A binder that sits on a helical surface has to cover exposed hydrocarbon without stranding the polar groups beside it. This site on a DUF86 domain-containing protein from Bacteroidota poses that problem: its helices display leucine, valine and isoleucine among polar and charged side chains. Our binder is a nanobody, numbered sequentially along its chain, as is the target. All structures and outcomes here come from a predictive model, and real binding may differ.

Target sequence: MADDIKKFLQDILTCVVSIDIHLQNKRDYNLYTSNITIQRTVERELEIIGEAMNRVLLLKPDIEISFARIIVDLRNKVIHAYDAVNNDSIWKIIIKDIPILKAEVEALLKK

Starting nanobody: DVQLVESGGGLVQPGGSLRLSCAASESIAGWLVLAWYRQGPGEQRELVAVILINGKTLYADSVKGRFTISRDNAKNMVYLLMSNLRPEDTAVYYCNRHNKEPWGQGTQVTVSS

Here is the predicted structure of the unmutated complex.
């Protein structure tokens, strides 16, 4: 695997772990929705994930990541949103999509 | 199955220091994520420190500046150096590869005067 792709995948893994640290390793919707600092931090981490994924897709468009284009589109929604990002949509991404992304990134990094 | 065995806990006074150790049953050199968690009575496990394969470290805000995670790939060991301990640091401490079963027994840290 090219060193540039490996570095971007490592950045993604770092952000996934950072989200877990800021959520205190809890699946607590009320914690997330009541704490603006956590919300802003998670949004920033998702922006970084989307940017890194975009870099990976530019270098290897056929990379086996299930939701690569959806993740890039998420970055665009977070970065360019005029209004506040919808907490329910972000929470669904955290609970459903981020664990899949983590597993796929880990598998690619072990190659 | 991979085994992770925690040790080094004990009773310390506030302001004291401890170094926790975690021994792995196999080589950790290729492990992408290694972490320390803690669990207080009646609480869920909290992620407190992470070290990634590239050496990058991440810490919970509650322990930043007081705790240091490190890994020794040659000895298959992960460490948590805890300084300036507070009563709220009282917990069972676990090492893990980021929420992967099985969990070890953990090591008890009690901070009390």
């Amino acid at each position: 695997m090219a060193d540039d792709i490996k570095k971007f995948l490592q950045d993604i893994l770092t952000c996934v772990v950072s989200i877990d640290i800021h959520l205190q390793n809890k699946r607590d919707y009320n914690l997330y929705t009541s704490n603006i600092t956590i919300q802003r931090t998670v949004e920033r981490e998702l922006e970084i994930i989307g940017e890194a994924m975009n870099r990976v897709l530019l270098l290897k468009p056929d990379i086996e990541i299930s939701f690569a284009r959806i993740i890039v589109d998420l970055r665009n929604k977070v970065i360019h949103a005029y209004d506040a990002v919808n907490n329910d949509s972000i929470w669904k991404i955290i609970i459903k999509d981020i664990p899949i992304l983590k597993a796929e990134v880990e598998a690619l990094l072990k190659k | 199955d991979v085994q992770l065995v925690e040790s080094g806990g004990g009773l310390v006074q506030p302001g004291g220091s401890l170094r926790l150790s975690c021994a792995a049953s196999e080589s950790i050199a290729g492990w992408l994520v290694l972490a320390w968690y803690r669990q207080g009575p009646g609480e869920q496990r909290e992620l407190v420190a992470v070290i990634l394969i590239n050496g990058k470290t991440l810490y919970a805000d509650s322990v930043k500046g007081r705790f240091t995670i490190s890994r020794d790939n040659a000895k298959n060991m992960v460490y948590l150096l805890m300084s300036n301990l507070r009563p709220e640091d009282t917990a069972v401490y676990y090492c893990n590869r980021h929420n992967k079963e099985p969990w070890g027994q953990g090591t008890q840290v009690t901070v009390s005067s």

At the outset, the nanobody's CDR1 loop lies against the target's Leu13, Val17, Glu106 and Leu109, and CDR2 covers Thr14, Val17 and Ser18. CDR3 makes hydrogen bonds to Asp20, Asn25 and Lys102 and a salt bridge to Glu106, while the framework meets Asp20, Ile21 and Asn25. Each mutant is compared with the best design so far, called the reference. Swapped residues always belong to the nanobody, and the residues they touch belong to the target.

We begin with tyrosine in place of Asn54, a CDR2 residue that grazes the target's Gln10. Predicted binding is reduced. The model cannot place this mutant with confidence, so there are no reliable contacts to explain why.

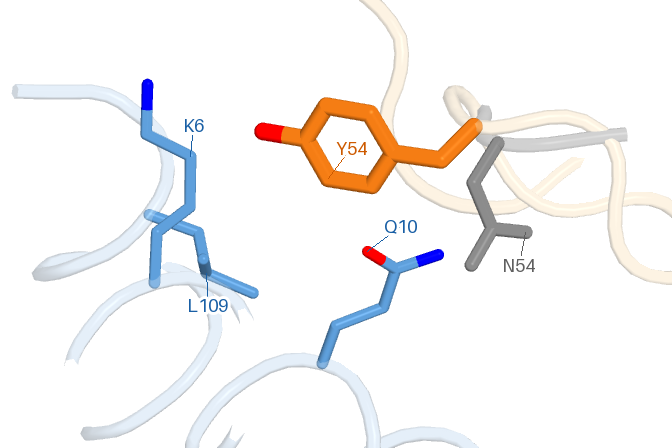
Tyrosine in place of Asn54 near target Lys6, Gln10 and Leu109, with the old side chain gray, the new one orange and target residues blue. Each close-up shows one of several predicted models, with close polar atoms joined by dashes; some don't hold up in repeat predictions, and the text doesn't count them.

In CDR3, His98 packs against Val17 and Lys102 and hydrogen-bonds to Asp20 and Lys102. With phenylalanine in its place, the nanobody is less likely to bind, by the model, and its position is uncertain. Phenylalanine keeps a ring but cannot make side-chain hydrogen bonds, which probably leaves the target's Asp20 without a partner.

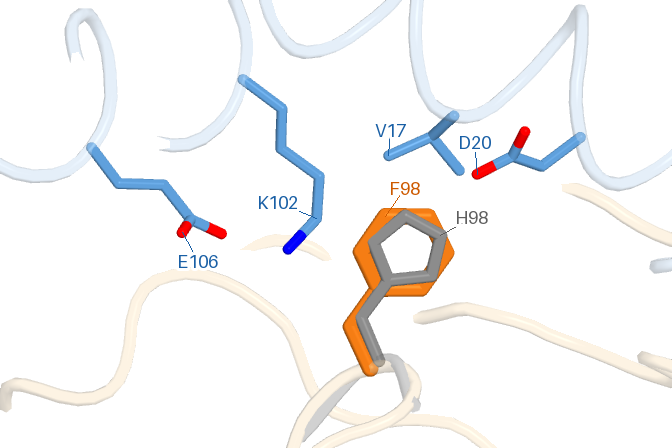
Phenylalanine in place of His98, with target Val17, Asp20, Lys102 and Glu106.

Next comes asparagine in place of Leu52, which rests on Thr14 from CDR2. Computed binding goes down sharply, and no dependable pose emerges. The side chains are similar in size, so the likely cost is putting a polar amide where hydrocarbon is wanted.

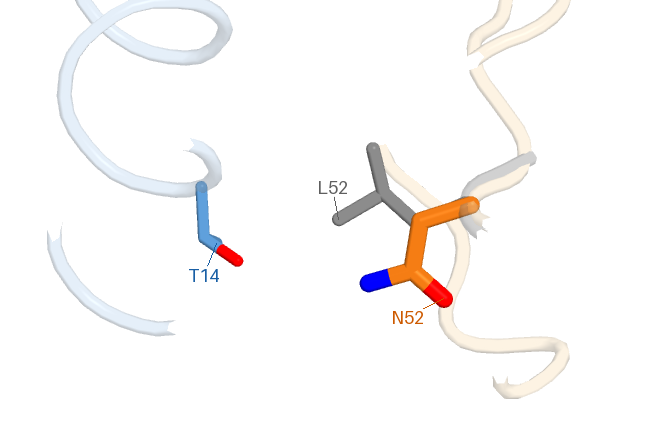
Asparagine in place of Leu52 beside target Thr14, overlaid on the reference pose.

Now put tyrosine in place of His98, the neighbor of Val17, Asp20 and Lys102. Predicted binding is greatly improved, and this mutant becomes the reference. Tyr98 packs against all of them, hydrogen-bonds to Asp20 and makes a backbone hydrogen bond with Lys102, although the nanobody's Asn99 loses its bond to Asn25. The comparison with phenylalanine points to the hydroxyl, which lets a large ring also satisfy a carboxylate.

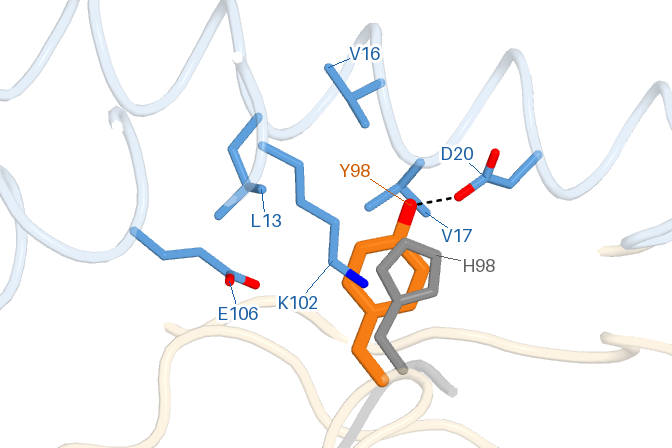
Tyrosine in place of His98, with target residues including Val17, Asp20 and Lys102.

One CDR2 mutant combines alanine in place of Leu52, tryptophan in place of Ile53 and asparagine in place of Tyr59. Leu52 now covers Leu13 and Thr14, while Ile53 only brushes Gln10 and Tyr59 brushes Ile21. The calculation strongly disfavors the combination and finds no secure placement. Lost packing at position 52 is a plausible cause, though the swaps cannot be separated.

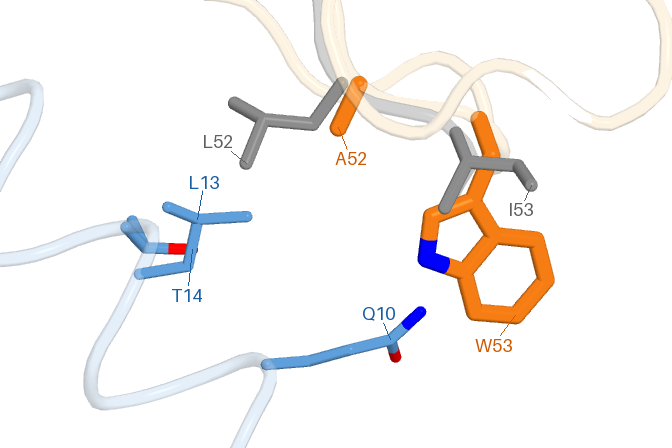
Alanine in place of Leu52 and tryptophan in place of Ile53, overlaid on the reference pose by target Gln10, Leu13 and Thr14.

Tyrosine in place of Asn54 returns, now alongside Tyr98, with the asparagine still at the edge of Gln10. Computed binding falls steeply. Again the pose is unreliable, and the contacts offer no explanation.

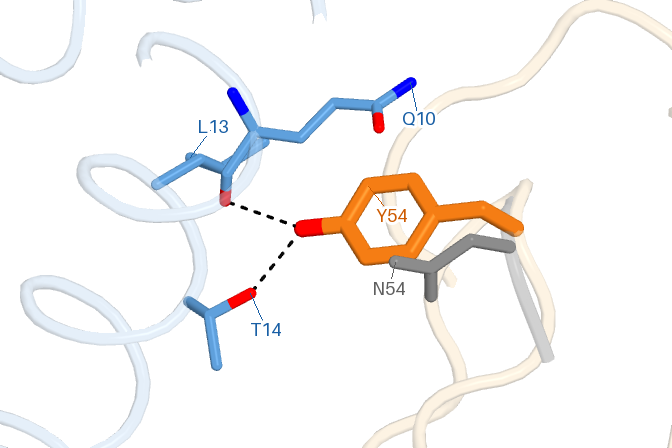
Tyrosine in place of Asn54, with target Gln10, Leu13 and Thr14.

In CDR1, consider proline in place of Leu32 and isoleucine in place of Val33. The leucine touches Leu13, Glu106 and Leu109, and the valine touches Leu13 and Val17. This mutant is much less likely to bind, by the model, which cannot settle its position. Proline shortens the side chain and constrains the backbone, so it may distort the loop, but it is not tested alone.

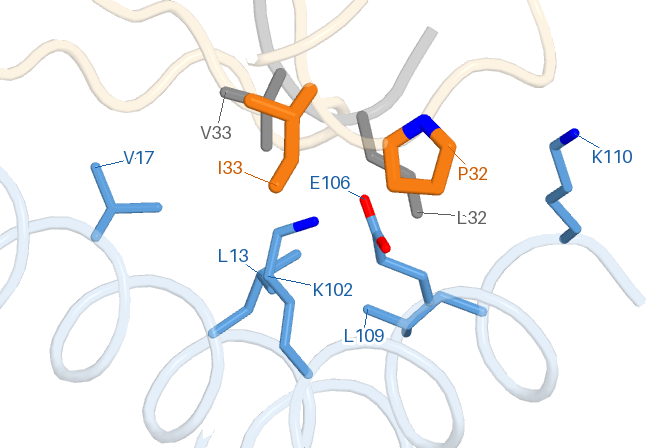
Proline in place of Leu32 and isoleucine in place of Val33, with target residues including Leu13, Val17, Glu106 and Leu109.

The next mutant pairs phenylalanine in place of Leu52, over Leu13 and Thr14, with tyrosine in place of Asn54, beside Gln10. Predicted binding is improved, and both swaps enter the reference. Phe52 extends its packing to Val17, while Tyr54 lies against Gln10 and hydrogen-bonds to that residue's backbone and to Thr14. Nearby, the nanobody's Leu32 trades Leu13 for Lys110, Leu58 gains Thr14, and Val33 draws away from Leu13 and Val17.

Notice that the same tyrosine is disfavored when position 52 is leucine. The phenyl ring may seat the loop so that Tyr54 can reach its partners, although Phe52 is never tested without it.

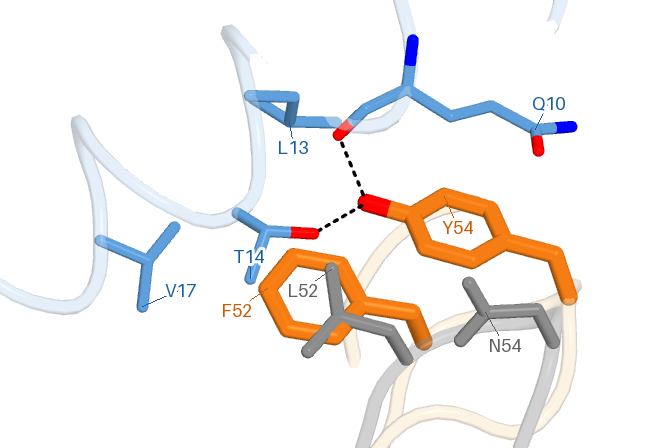
Phenylalanine in place of Leu52 and tyrosine in place of Asn54, with target Gln10, Leu13, Thr14 and Val17.

With lysine in place of Tyr59, which only skims Ile21, predicted binding is essentially unchanged, and the reference stays. Lysine makes the same marginal contact, suggesting that this position contributes little directly.

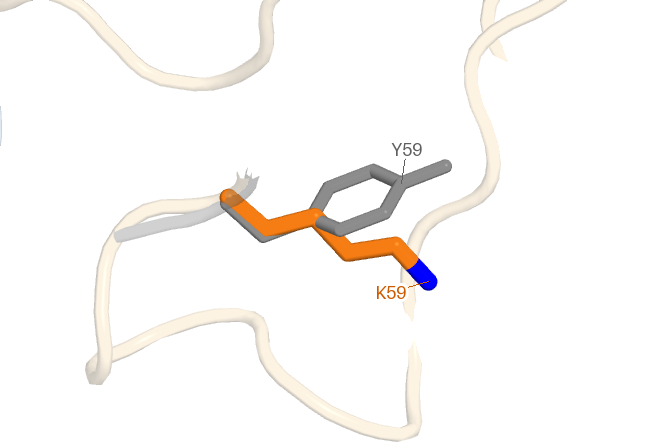
Lysine in place of Tyr59, with no target residue near enough to draw.

Take phenylalanine in place of Trp31 and leucine in place of Phe52. The CDR1 tryptophan has no lasting target contact, whereas Phe52 spans Leu13, Thr14 and Val17. Computed binding drops a long way, leaving no trustworthy pose. This recreates the disfavored pairing of Leu52 with Tyr54, though the swap at 31 may also matter.

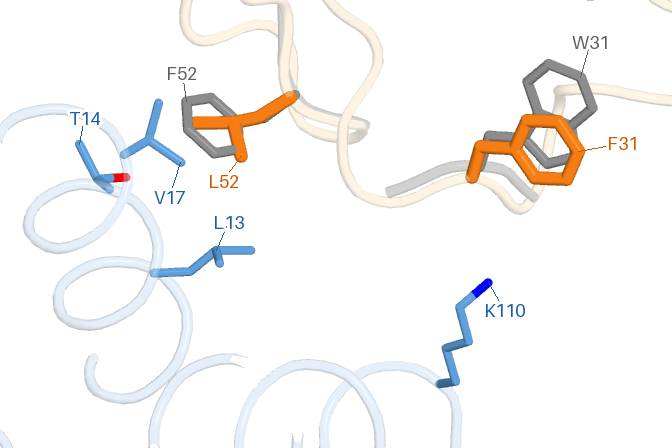
Phenylalanine in place of Trp31 and leucine in place of Phe52, with target Leu13, Thr14, Val17 and Lys110.

Another mutant has aspartate in place of Leu32, asparagine in place of Tyr54 and lysine in place of Tyr98. Leu32 packs against Glu106, Leu109 and Lys110, Tyr54 bonds to Gln10 and Thr14, and Tyr98 bonds to Asp20. The result is heavily disfavored by the calculation, with the placement unresolved. Every loop loses packing surface, and aspartate may be repelled by the target's Glu106, so no single cause stands out.

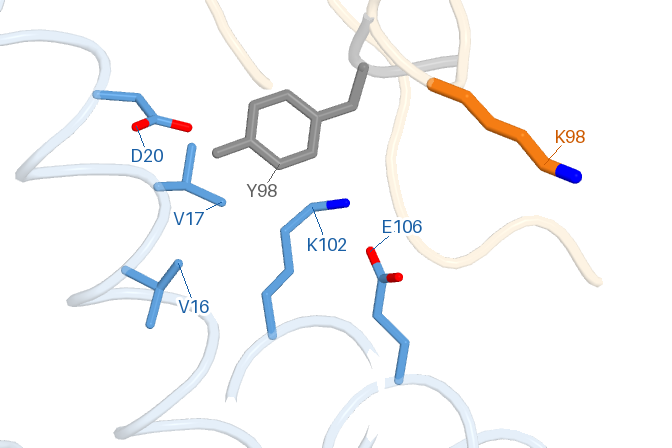
Lysine in place of Tyr98, overlaid on the reference pose near target Val17, Asp20, Lys102 and Glu106.

Histidine in place of Phe52 comes with glutamate in place of Leu58. Between them, the old side chains cover Leu13, Thr14, Val17, Ser18 and Ile21. Predicted binding is greatly reduced, and the model gives no firm arrangement. Burying polar or charged groups against this largely nonpolar strip probably costs hydration with little in return.

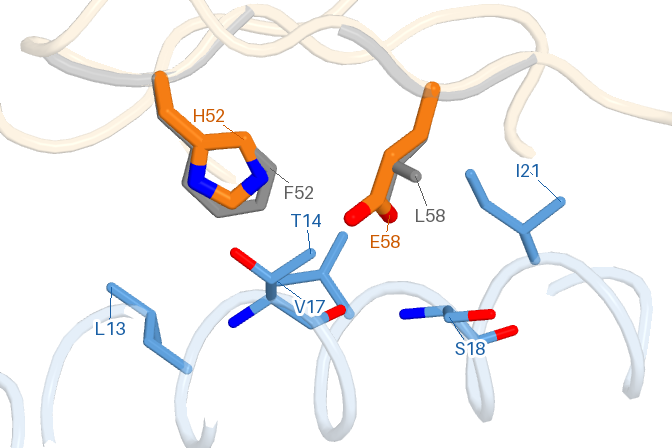
Histidine in place of Phe52 and glutamate in place of Leu58, overlaid on the reference pose along target Leu13, Thr14, Val17, Ser18 and Ile21.

Now try proline in place of both Val50 and Tyr54, with arginine in place of Lys56. Val50 touches Val17, Tyr54 engages Gln10 and Thr14, and Lys56 leans on Thr14. By the model, the mutant is far less likely to bind and has no clear pose. The tyrosine's hydrogen bonds are no longer possible, and the prolines may also bend CDR2 out of shape.

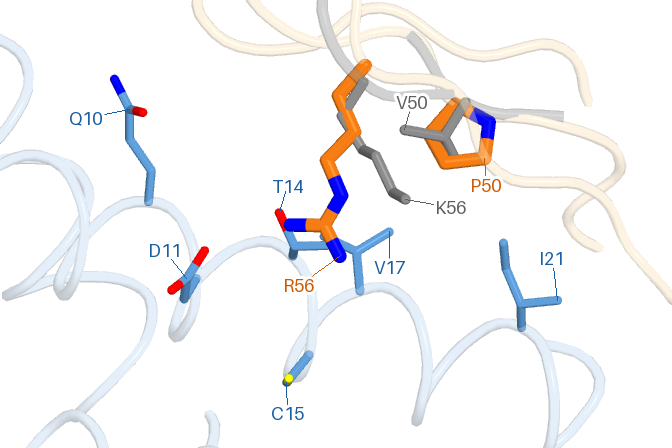
Proline in place of Val50 and arginine in place of Lys56, overlaid on the reference pose near target residues including Thr14 and Val17.

Consider phenylalanine in place of Tyr54, the hydrogen-bond partner of Gln10 and Thr14, together with methionine in place of Tyr59, at the fringe of Ile21. Computed binding goes down substantially. Phe54 still packs against Gln10 but makes no hydrogen bonds, Met59 remains marginal, and the nanobody's Arg97 comes close to the like-charged Lys110. Since position 59 tolerates lysine, the missing hydroxyl at 54 is the likelier cause.

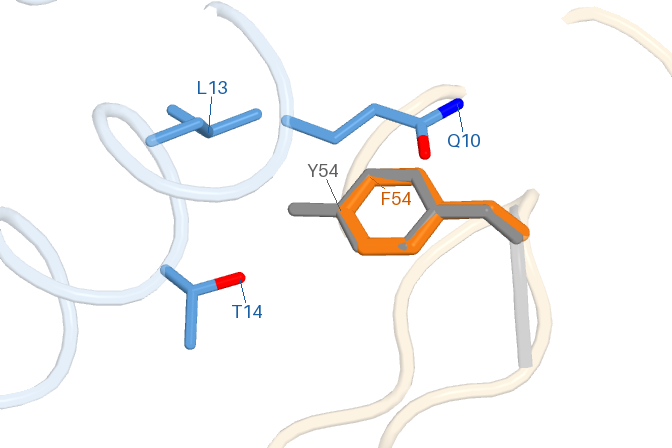
Phenylalanine in place of Tyr54, with target Gln10, Leu13 and Thr14.

The next mutant moves a hydroxyl: tyrosine in place of Phe52, over Leu13, Thr14 and Val17, and phenylalanine in place of Tyr59, by Ile21. The calculation weighs heavily against it and yields no convincing pose. A hydroxyl at 52 may be crowded or lack a partner, though that swap is not isolated.

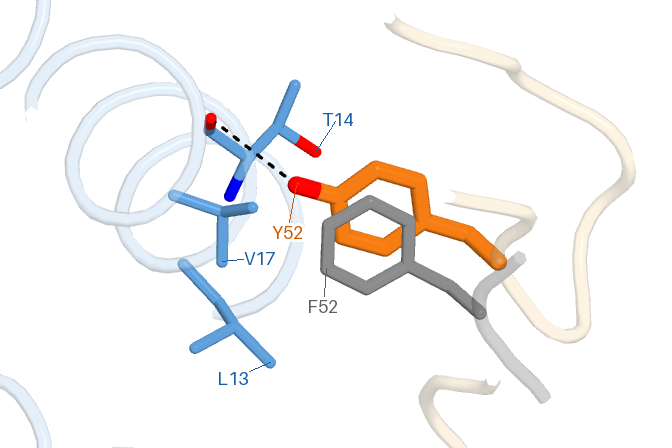
Tyrosine in place of Phe52, with target Leu13, Thr14 and Val17.

Asparagine in place of Tyr54 is then combined with isoleucine in place of Leu58. The tyrosine holds Gln10 and Thr14, and the leucine touches Thr14, Val17, Ser18 and Ile21. Predicted binding is much reduced, with the pose in doubt. Asparagine is probably too short to reproduce the tyrosine's bonds, and isoleucine's branching nearer the backbone may fit poorly.

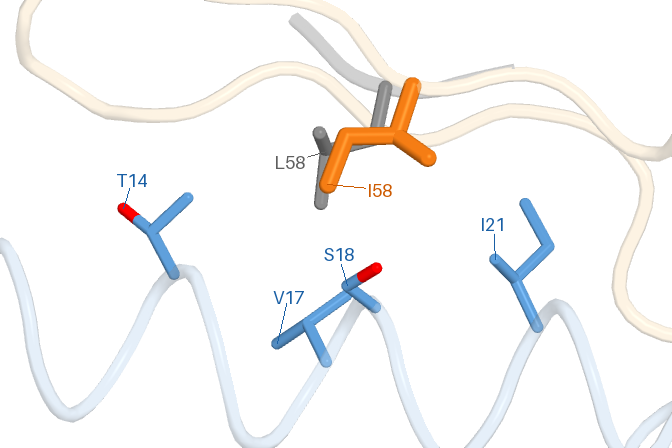
Isoleucine in place of Leu58, with target Thr14, Val17, Ser18 and Ile21.

With leucine in place of Phe52 and arginine in place of Tyr54, both rings facing the stretch from Gln10 to Val17 are exchanged. Computed binding declines sharply. Leu52 keeps only Thr14, and Arg54 packs against and hydrogen-bonds to Gln10 but makes no bond to Thr14. The nanobody's Val33 regains Leu13, while Leu32 loses Lys110 and Leu58 loses Thr14. A bond to Gln10 apparently cannot make up for the thinner coverage.

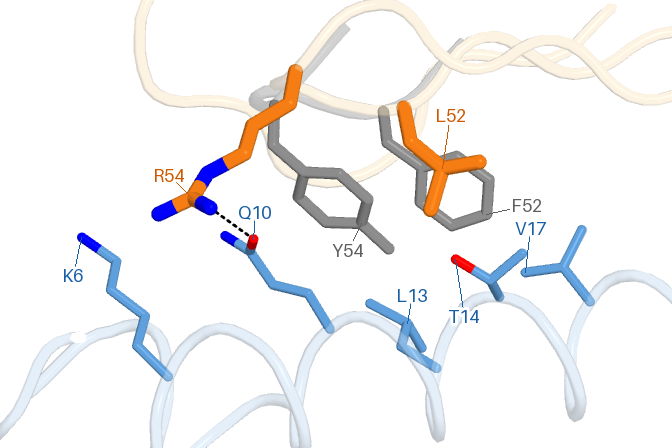
Leucine in place of Phe52 and arginine in place of Tyr54, with target residues including Gln10, Leu13, Thr14 and Val17.

Tyrosine in place of Leu58 changes only the residue lying across Thr14, Val17, Ser18 and Ile21. The mutant is far less likely to bind, by the model, and cannot be positioned reliably. The longer, rigid side chain may not fit the space that leucine fills.

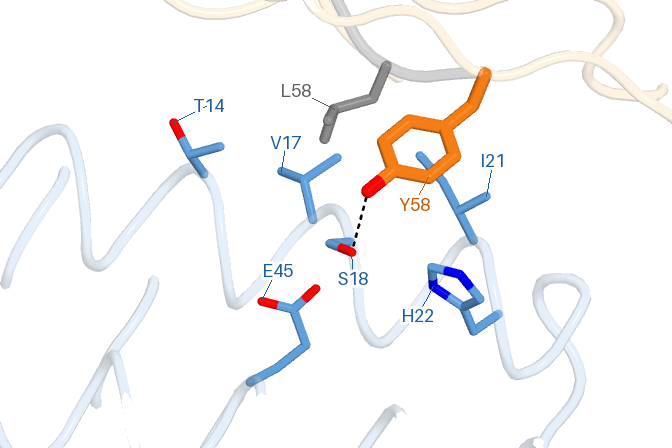
Tyrosine in place of Leu58, with target residues including Thr14, Val17, Ser18 and Ile21.

Now combine isoleucine in place of Val33, tryptophan in place of Tyr59 and glutamate in place of Lys100. Val33 and Tyr59 only graze Leu13 and Ile21, respectively. Lys100 of CDR3, originally paired with Glu106, sits near the target's positive Lys110 in the reference. Predicted binding is improved, and all the swaps are kept. Ile33 packs against Leu13, Trp59 stays peripheral, and Glu100 makes no persistent contact. Fuller packing and relief of charge repulsion are both plausible reasons, but neither is isolated.

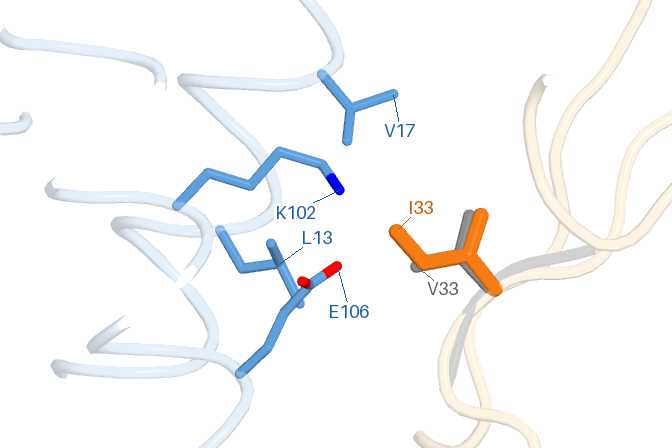
Isoleucine in place of Val33, with target Leu13, Val17, Lys102 and Glu106.

That mutant is the best design overall, with a confidently modelled interface and predicted binding far above the start. It carries Ile33, Phe52, Tyr54, Trp59, Tyr98 and Glu100.

Final nanobody: DVQLVESGGGLVQPGGSLRLSCAASESIAGWLILAWYRQGPGEQRELVAVIFIYGKTLWADSVKGRFTISRDNAKNMVYLLMSNLRPEDTAVYYCNRYNEEPWGQGTQVTVSS

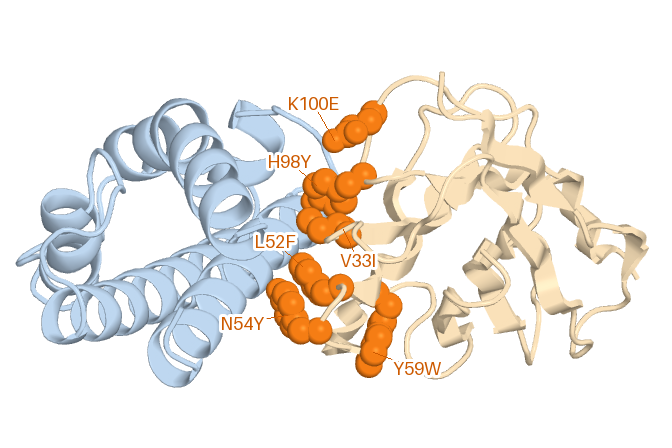
The whole final complex, with the target pale blue, the nanobody pale orange and the side chains that differ from the start as orange spheres.

For this target, the predictions favor nonpolar cover over Leu13, Thr14, Val17 and Ile21, with a hydrogen-bonding ring toward each end. On the nanobody, that means phenylalanine at 52 and leucine at 58 in the middle. Tyrosine at 98 reaches the target's Asp20, and tyrosine at 54, favored only alongside Phe52, reaches Thr14 and the Gln10 backbone. The nanobody's Leu32, Ile33, Leu47, Val50 and Lys56 complete the packing, while position 59 appears more permissive.

The calculations argue against removing either of those tyrosine hydroxyls, putting small or polar residues at 52, or placing tyrosine or a charge at 58, though several of these lessons rest on combined swaps. More tentatively, they favor keeping proline out of the contact positions and positive charge away from the target's Lys110.